# Designing a nanobody against an AsnC-like protein

An aspartate on a target helix, cradled by a loop of the starting binder, is the landmark of this site. The target is an AsnC-like helix-turn-helix protein from Defluviimonas, possibly just one domain of it, and the binder is a nanobody. All structures and binding outcomes here are computer predictions, not measurements.

Target sequence: MRCVFVQFRCHPGQTYGVADAIYDREVVSELYSTSGEYDLMAKVYVPEDADVGHWLNEKLFDIPGISRTLTTMTFRAF

Starting nanobody: QVQLQESGGGLVQPGGSLTLSCAASGYDSGRKGMGWFRQAPGKENEGVAAISFFGLIITYADSVKGRFTISRDNAKDTVYLRMNSLKPEDTAIYYCASGFRASLLDSTPSYWGQGTQVTVSS

Numbering is sequential along each chain, not by an antibody scheme. Initially, the binder's CDR2 loop surrounds that aspartate, Asp20, while CDR1 touches the target's Tyr23 and CDR3 meets its Asp24. Replacements are always in the binder, and each trial starts from the best design so far.

## Trial 1

The replacements are Phe54Asn, Ile57His and Ser103Asn. In CDR2, Phe54 rests against the target's Tyr16, Ala19, Asp20 and Tyr23, and Ile57 against its Ala21 and Asp24. In CDR3, Ser103 hydrogen-bonds to that Asp24.

Against the starting design, the predicted advantage lies with the original. The variant finds no reliable placement, perhaps because polar groups substitute poorly for hydrophobic packing.

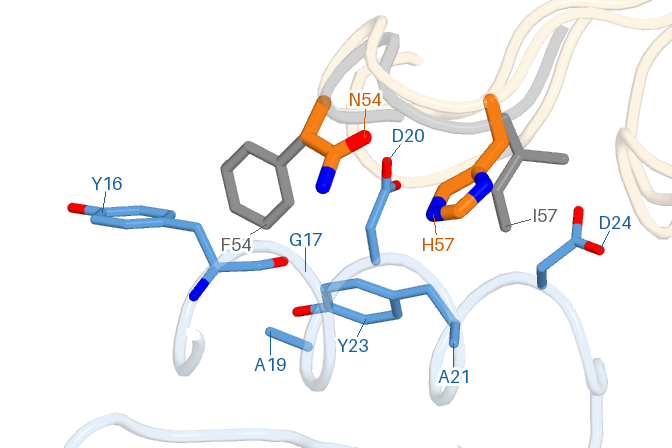
Phe54Asn and Ile57His near the target's Tyr16, Asp20 and Asp24, overlaid on the earlier pose, with old side chains gray, new ones orange and target residues blue. Throughout, dashed lines are the polar contacts of just the one model drawn; some don't hold up in repeat predictions, and the text doesn't count them.

## Trial 2

Next come Arg31Asn, Ser52Met and Gly55Val. Arg31 leans on the target's Tyr23, while Ser52 and the Gly55 backbone hydrogen-bond to its Asp20.

With these replacements, the modelled binder appears to hold less tightly, and its pose is uncertain. Methionine lacks serine's hydroxyl, and valine may strain a turn suited to glycine.

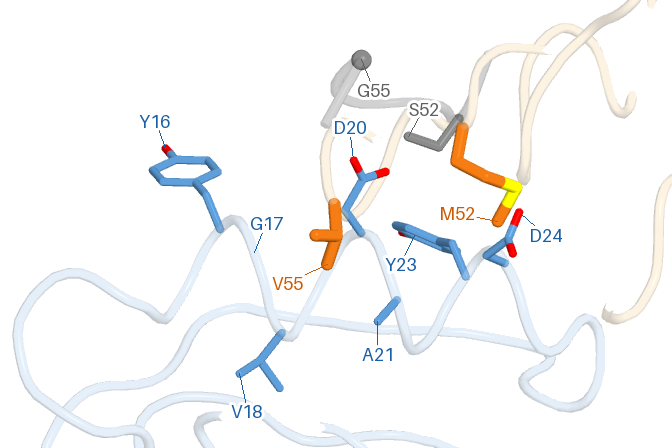
Gly55Val and Ser52Met around the target's Asp20, overlaid on the earlier pose.

## Trial 3

This trial combines Phe53Leu, Phe54Tyr and Phe100Gln. Both CDR2 phenylalanines touch the target's Tyr23 and bond to its Asp20 through their backbones. Phe100 only grazes the target's Asp24 and Glu26.

The model suggests that these changes loosen binding. No dependable pose emerges, so it is unclear whether the smaller leucine, the added hydroxyl or the glutamine is responsible.

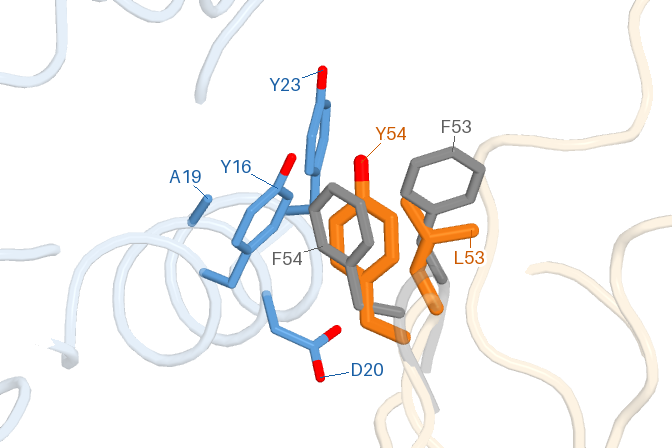
Phe54Tyr and Phe53Leu beside the target's Tyr16, Ala19, Asp20 and Tyr23.

## Trial 4

The replacements are Leu56Thr, Phe100Leu and Arg101Ala. Leu56 contacts the target's Asp20 by packing and a backbone hydrogen bond, and Phe100 sits at the margin. Arg101 lies along target residues Asp24, Arg25 and Glu26, close to the like charge of Arg25.

The variant is predicted to outbind the best design so far, and all three replacements carry forward. Thr56 keeps the backbone bond, adds a side-chain bond to Asp20, and packs against the target's Tyr16 and Gly17. Ala101 still touches Asp24, which Leu100 merely brushes. An added hydroxyl and relief of charge repulsion are both plausible explanations.

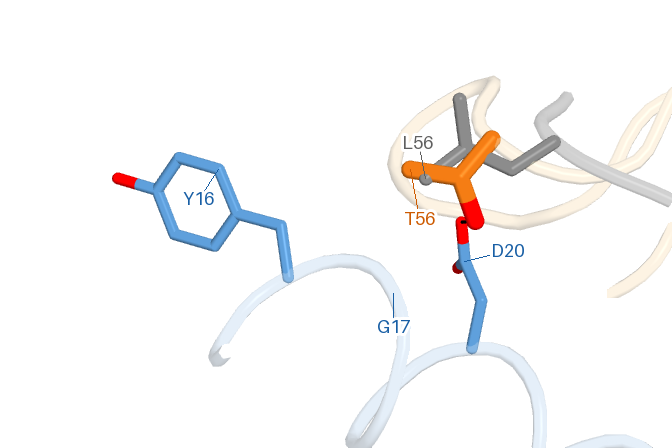
Leu56Thr beside the target's Tyr16, Gly17 and Asp20.

## Trial 5

Here the changes are Ser52Tyr, Gly55Ala and Ala102Leu. Ser52 and Gly55 bond to the target's Asp20, and the Ala102 backbone to its Asp24.

Predicted affinity falls steeply, and no clear pose remains. Each replacement adds bulk where the binder approaches closely, which may push hydrogen-bonding partners apart.

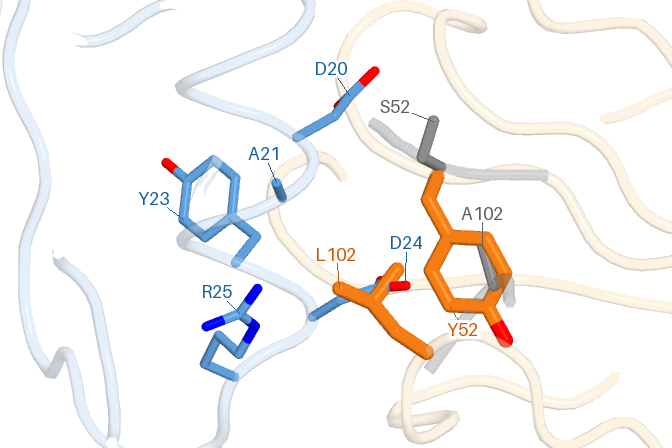
Ala102Leu and Ser52Tyr near the target's Asp20, Tyr23 and Asp24, overlaid on the earlier pose.

## Trial 6

Ser52Arg, Gly55Asp and Ile57Arg introduce charges into CDR2. All three original residues contact the target's Asp20.

Relative to the best design so far, computed binding deteriorates sharply. The model cannot settle on a placement. Arginine complements aspartate in charge but may not fit, while the binder's new aspartate could repel Asp20.

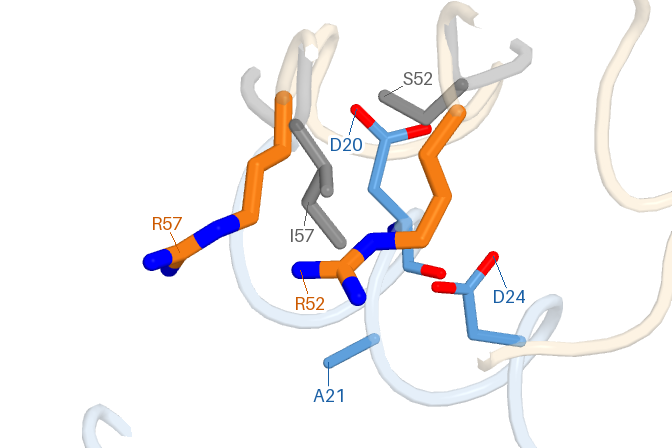
Ser52Arg and Ile57Arg near the target's Asp20, Ala21 and Asp24, overlaid on the earlier pose.

## Trial 7

The replacements are Ser52Glu, Phe54Thr and Leu100Trp. Ser52 bonds to the target's Asp20, Phe54 covers its Tyr16 and Ala19, and Leu100 skims its Asp24.

The predicted advantage goes to the best design so far, by a wide margin. The variant's pose is unresolved. Glutamate would bring negative charge beside Asp20, and threonine offers much less packing surface than phenylalanine.

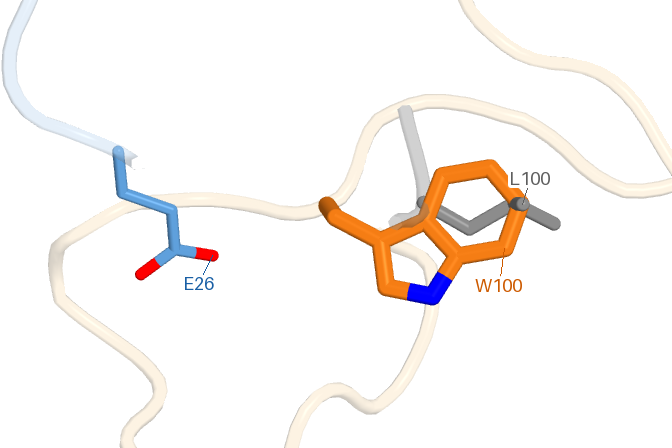
Leu100Trp near the target's Glu26, overlaid on the earlier pose.

## Trial 8

Gly30Lys and Leu104Arg add positive charge to CDR1 and CDR3. Gly30 hardly reaches the target's Tyr23, and Leu104 has no lasting contact.

With this pair, the modelled binder appears to hold more tightly, and both replacements are kept. Arg104 forms a salt bridge with the target's Glu26, whereas Lys30 finds no stable partner. The bridge is the likelier cause, though neither change is tested alone.

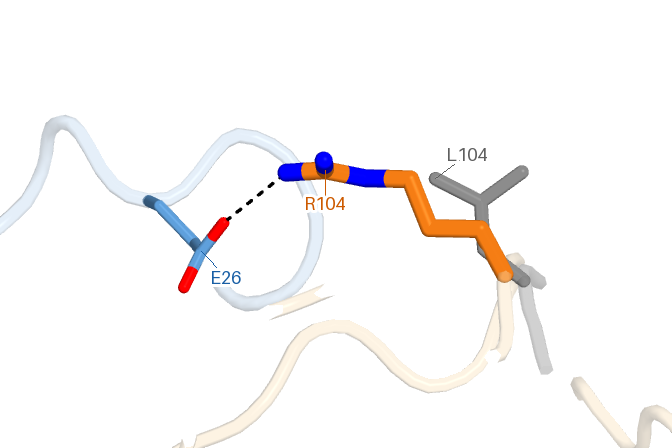
Leu104Arg beside the target's Glu26.

## Trial 9

This trial makes Ser52Val, Gly55Tyr and Thr56Tyr. All three original residues hydrogen-bond to the target's Asp20, and Thr56 also touches its Gly17.

The model suggests much looser binding and offers no trustworthy pose. The small hydroxyl side chains are gone, and the aromatic rings probably crowd the turn.

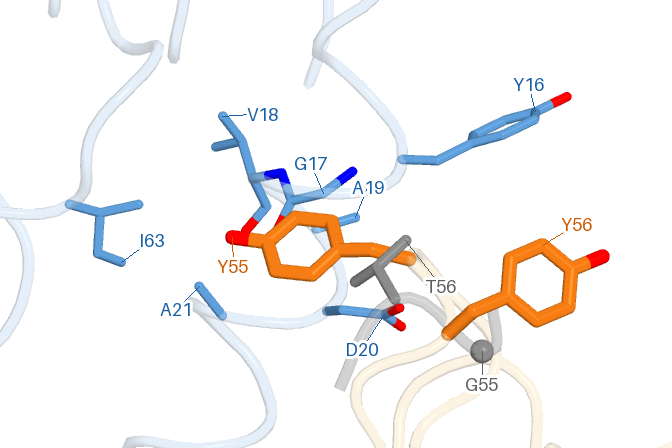
Gly55Tyr and Thr56Tyr near the target's Tyr16, Gly17 and Asp20, overlaid on the earlier pose.

## Trial 10

The replacements are Phe54Leu and Arg104Leu. Phe54 packs against the target's Tyr16, Ala19 and Asp20, and Arg104 pairs with its Glu26.

The variant is predicted to underperform the best design so far. Leu54 retains Tyr16 and Asp20 but loses Ala19, and Leu104 makes no persistent contact. The binder's Arg31 gains a hydrogen bond to the target's Tyr23, apparently too little to offset the lost packing and salt bridge.

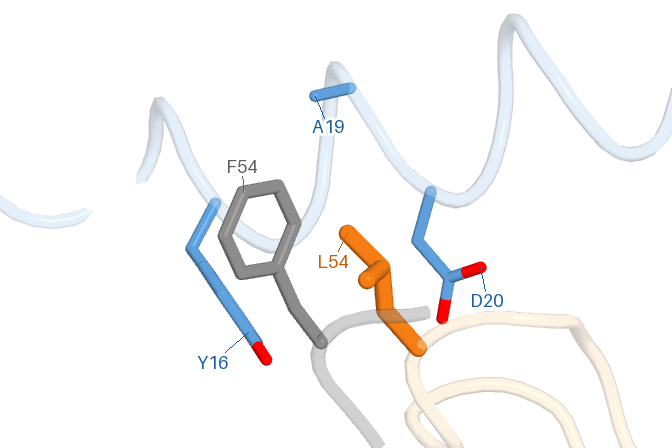
Phe54Leu beside the target's Tyr16, Ala19 and Asp20.

## Trial 11

Ser52Arg now accompanies Ser107Glu. Ser52 bonds to the target's Asp20, and Ser107 lightly touches its Glu26.

Expected affinity drops greatly, with no convincing pose. Arginine may be too long for position 52, and the new glutamate may repel Glu26.

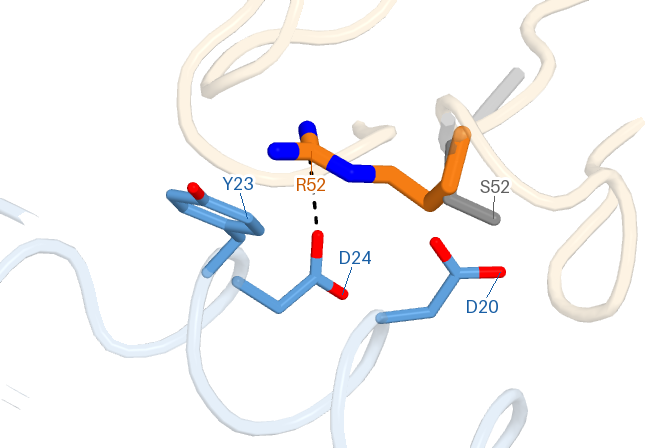
Ser52Arg near the target's Asp20, Tyr23 and Asp24.

## Trial 12

Arg31Ile, Lys32Tyr and Gly33Thr rewrite part of CDR1. Arg31 rests on the target's Tyr23, while Lys32 and Gly33 make no regular contact.

Predicted binding improves greatly over the best design so far, and all three replacements are retained. Ile31 packs against the target's Leu31, Tyr32 and Ser33, and forms a backbone-to-backbone hydrogen bond with that Leu31. Thr33 now packs on the target's Tyr23, which the binder's Tyr32 only brushes. Lys30, carried from trial 8, gains a salt bridge to the target's Glu30 and touches the target's Tyr32.

Isoleucine and threonine favor extended backbones, which may help CDR1 lie along the target's strand. The credit belongs to the group.

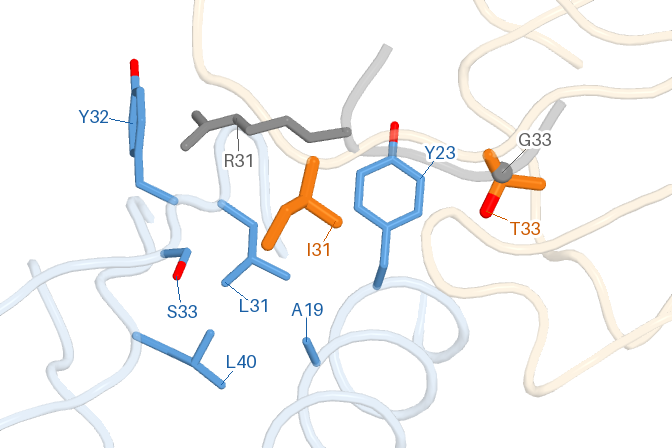
Arg31Ile and Gly33Thr near the target's Tyr23, Leu31, Tyr32 and Ser33, with the old binder overlaid on the new pose.

## Trial 13

The replacements are Tyr32Arg and Phe54Met. The binder's Tyr32 grazes the target's Tyr23, while Phe54 lies on the target's Tyr16, Ala19 and Asp20.

The best design so far holds a large predicted advantage. The variant has no definite placement. Flexible methionine may pack less well than a flat ring, and Tyr32 might support CDR1's shape.

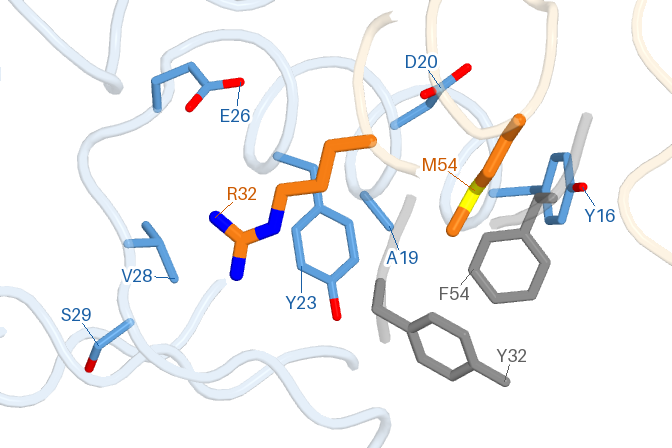
Phe54Met and Tyr32Arg near the target's Tyr16, Asp20, Tyr23 and Glu26.

## Trial 14

Gly99Tyr and Ala102Val enlarge CDR3 residues. Gly99 just reaches the target's Tyr23, and the Ala102 backbone bonds to its Asp24.

With these changes, the modelled binder appears to hold far less tightly, and its pose is doubtful. As in trial 5, extra bulk may keep CDR3 off the helix.

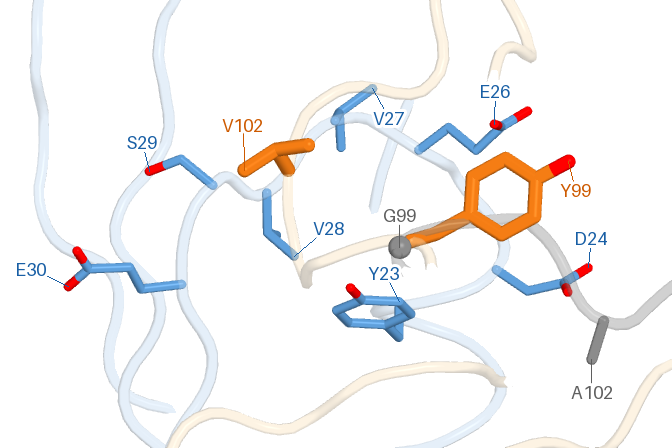
Ala102Val and Gly99Tyr near the target's Tyr23, Asp24 and Glu26, overlaid on the earlier pose.

## Trial 15

This trial combines Thr33Asp, Phe54Leu and Leu100Ile. Thr33 packs on the target's Tyr23, Phe54 on its Tyr16, Ala19 and Asp20, and Leu100 skirts its Tyr23 and Glu26.

The model suggests far weaker binding, without a secure pose. Leu54 still allowed a pose in trial 10, so suspicion also falls on Asp33, a negative charge facing an acidic surface.

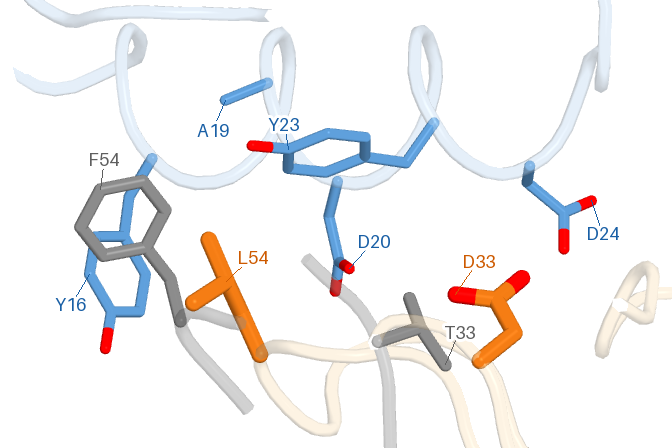
Phe54Leu and Thr33Asp near the target's Tyr16, Asp20, Tyr23 and Asp24.

## Trial 16

The replacements are Ser29Pro and Arg104Tyr. Ser29 lightly touches the target's Leu31 and Tyr32, and Arg104 pairs with its Glu26.

The variant is predicted to fall far short of the best design so far. Pro29 packs on the target's Tyr32, and Tyr104 hydrogen-bonds to Glu26. The lost charge pairing or a stiffened CDR1 could matter, but the contacts alone do not explain so large a drop.

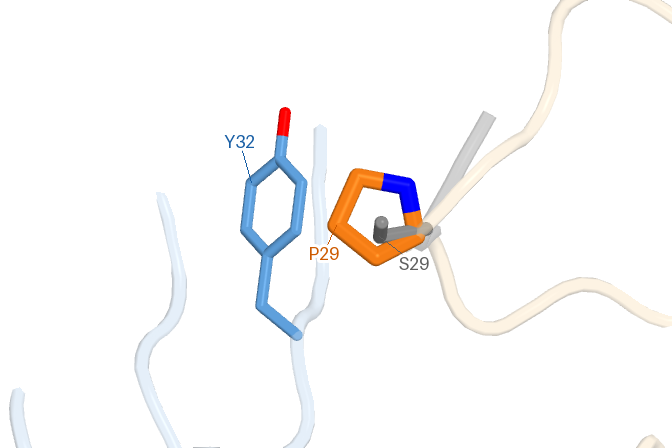
Ser29Pro beside the target's Tyr32.

## What this target wants

The best design overall comes from trial 12 and retains the replacements of trials 4 and 8. It is predicted to bind far better than the start, with a confidently modelled interface.

Final nanobody: QVQLQESGGGLVQPGGSLTLSCAASGYDSKIYTMGWFRQAPGKENEGVAAISFFGTIITYADSVKGRFTISRDNAKDTVYLRMNSLKPEDTAIYYCASGLAASRLDSTPSYWGQGTQVTVSS

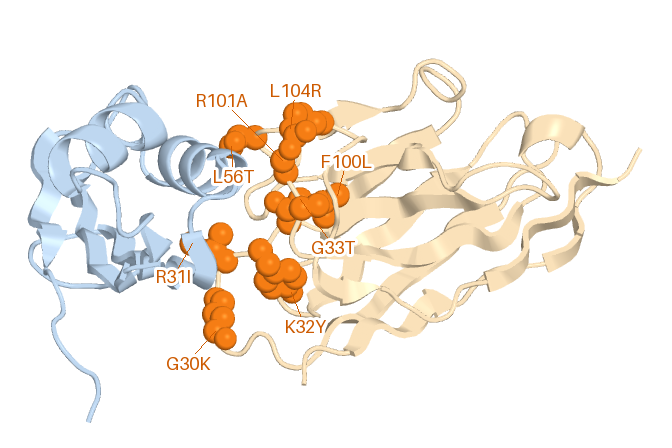
The final complex, with the target pale blue, the binder pale orange and side chains that differ from the start as orange spheres.

The predictions favor a compact CDR2 around the target's Asp20, with small hydroxyl side chains at binder positions 52 and 56, glycine at 55 and backbone hydrogen bonds from 53 through 56. Phenylalanine at 54 and isoleucine at 57 supply hydrophobic packing.

In CDR3, they favor small residues at 101 through 103 against the target's Asp24, and arginine at 104 for its Glu26. In CDR1, they favor lysine at 30 for the target's Glu30, isoleucine at 31 along its strand, and threonine at 33 against its Tyr23.

They disfavor added bulk at binder positions 52, 55 and 102, loss of Phe54 or Arg104, and new acidic side chains facing this acidic site. Because replacements were always tested in groups, these preferences remain inferences.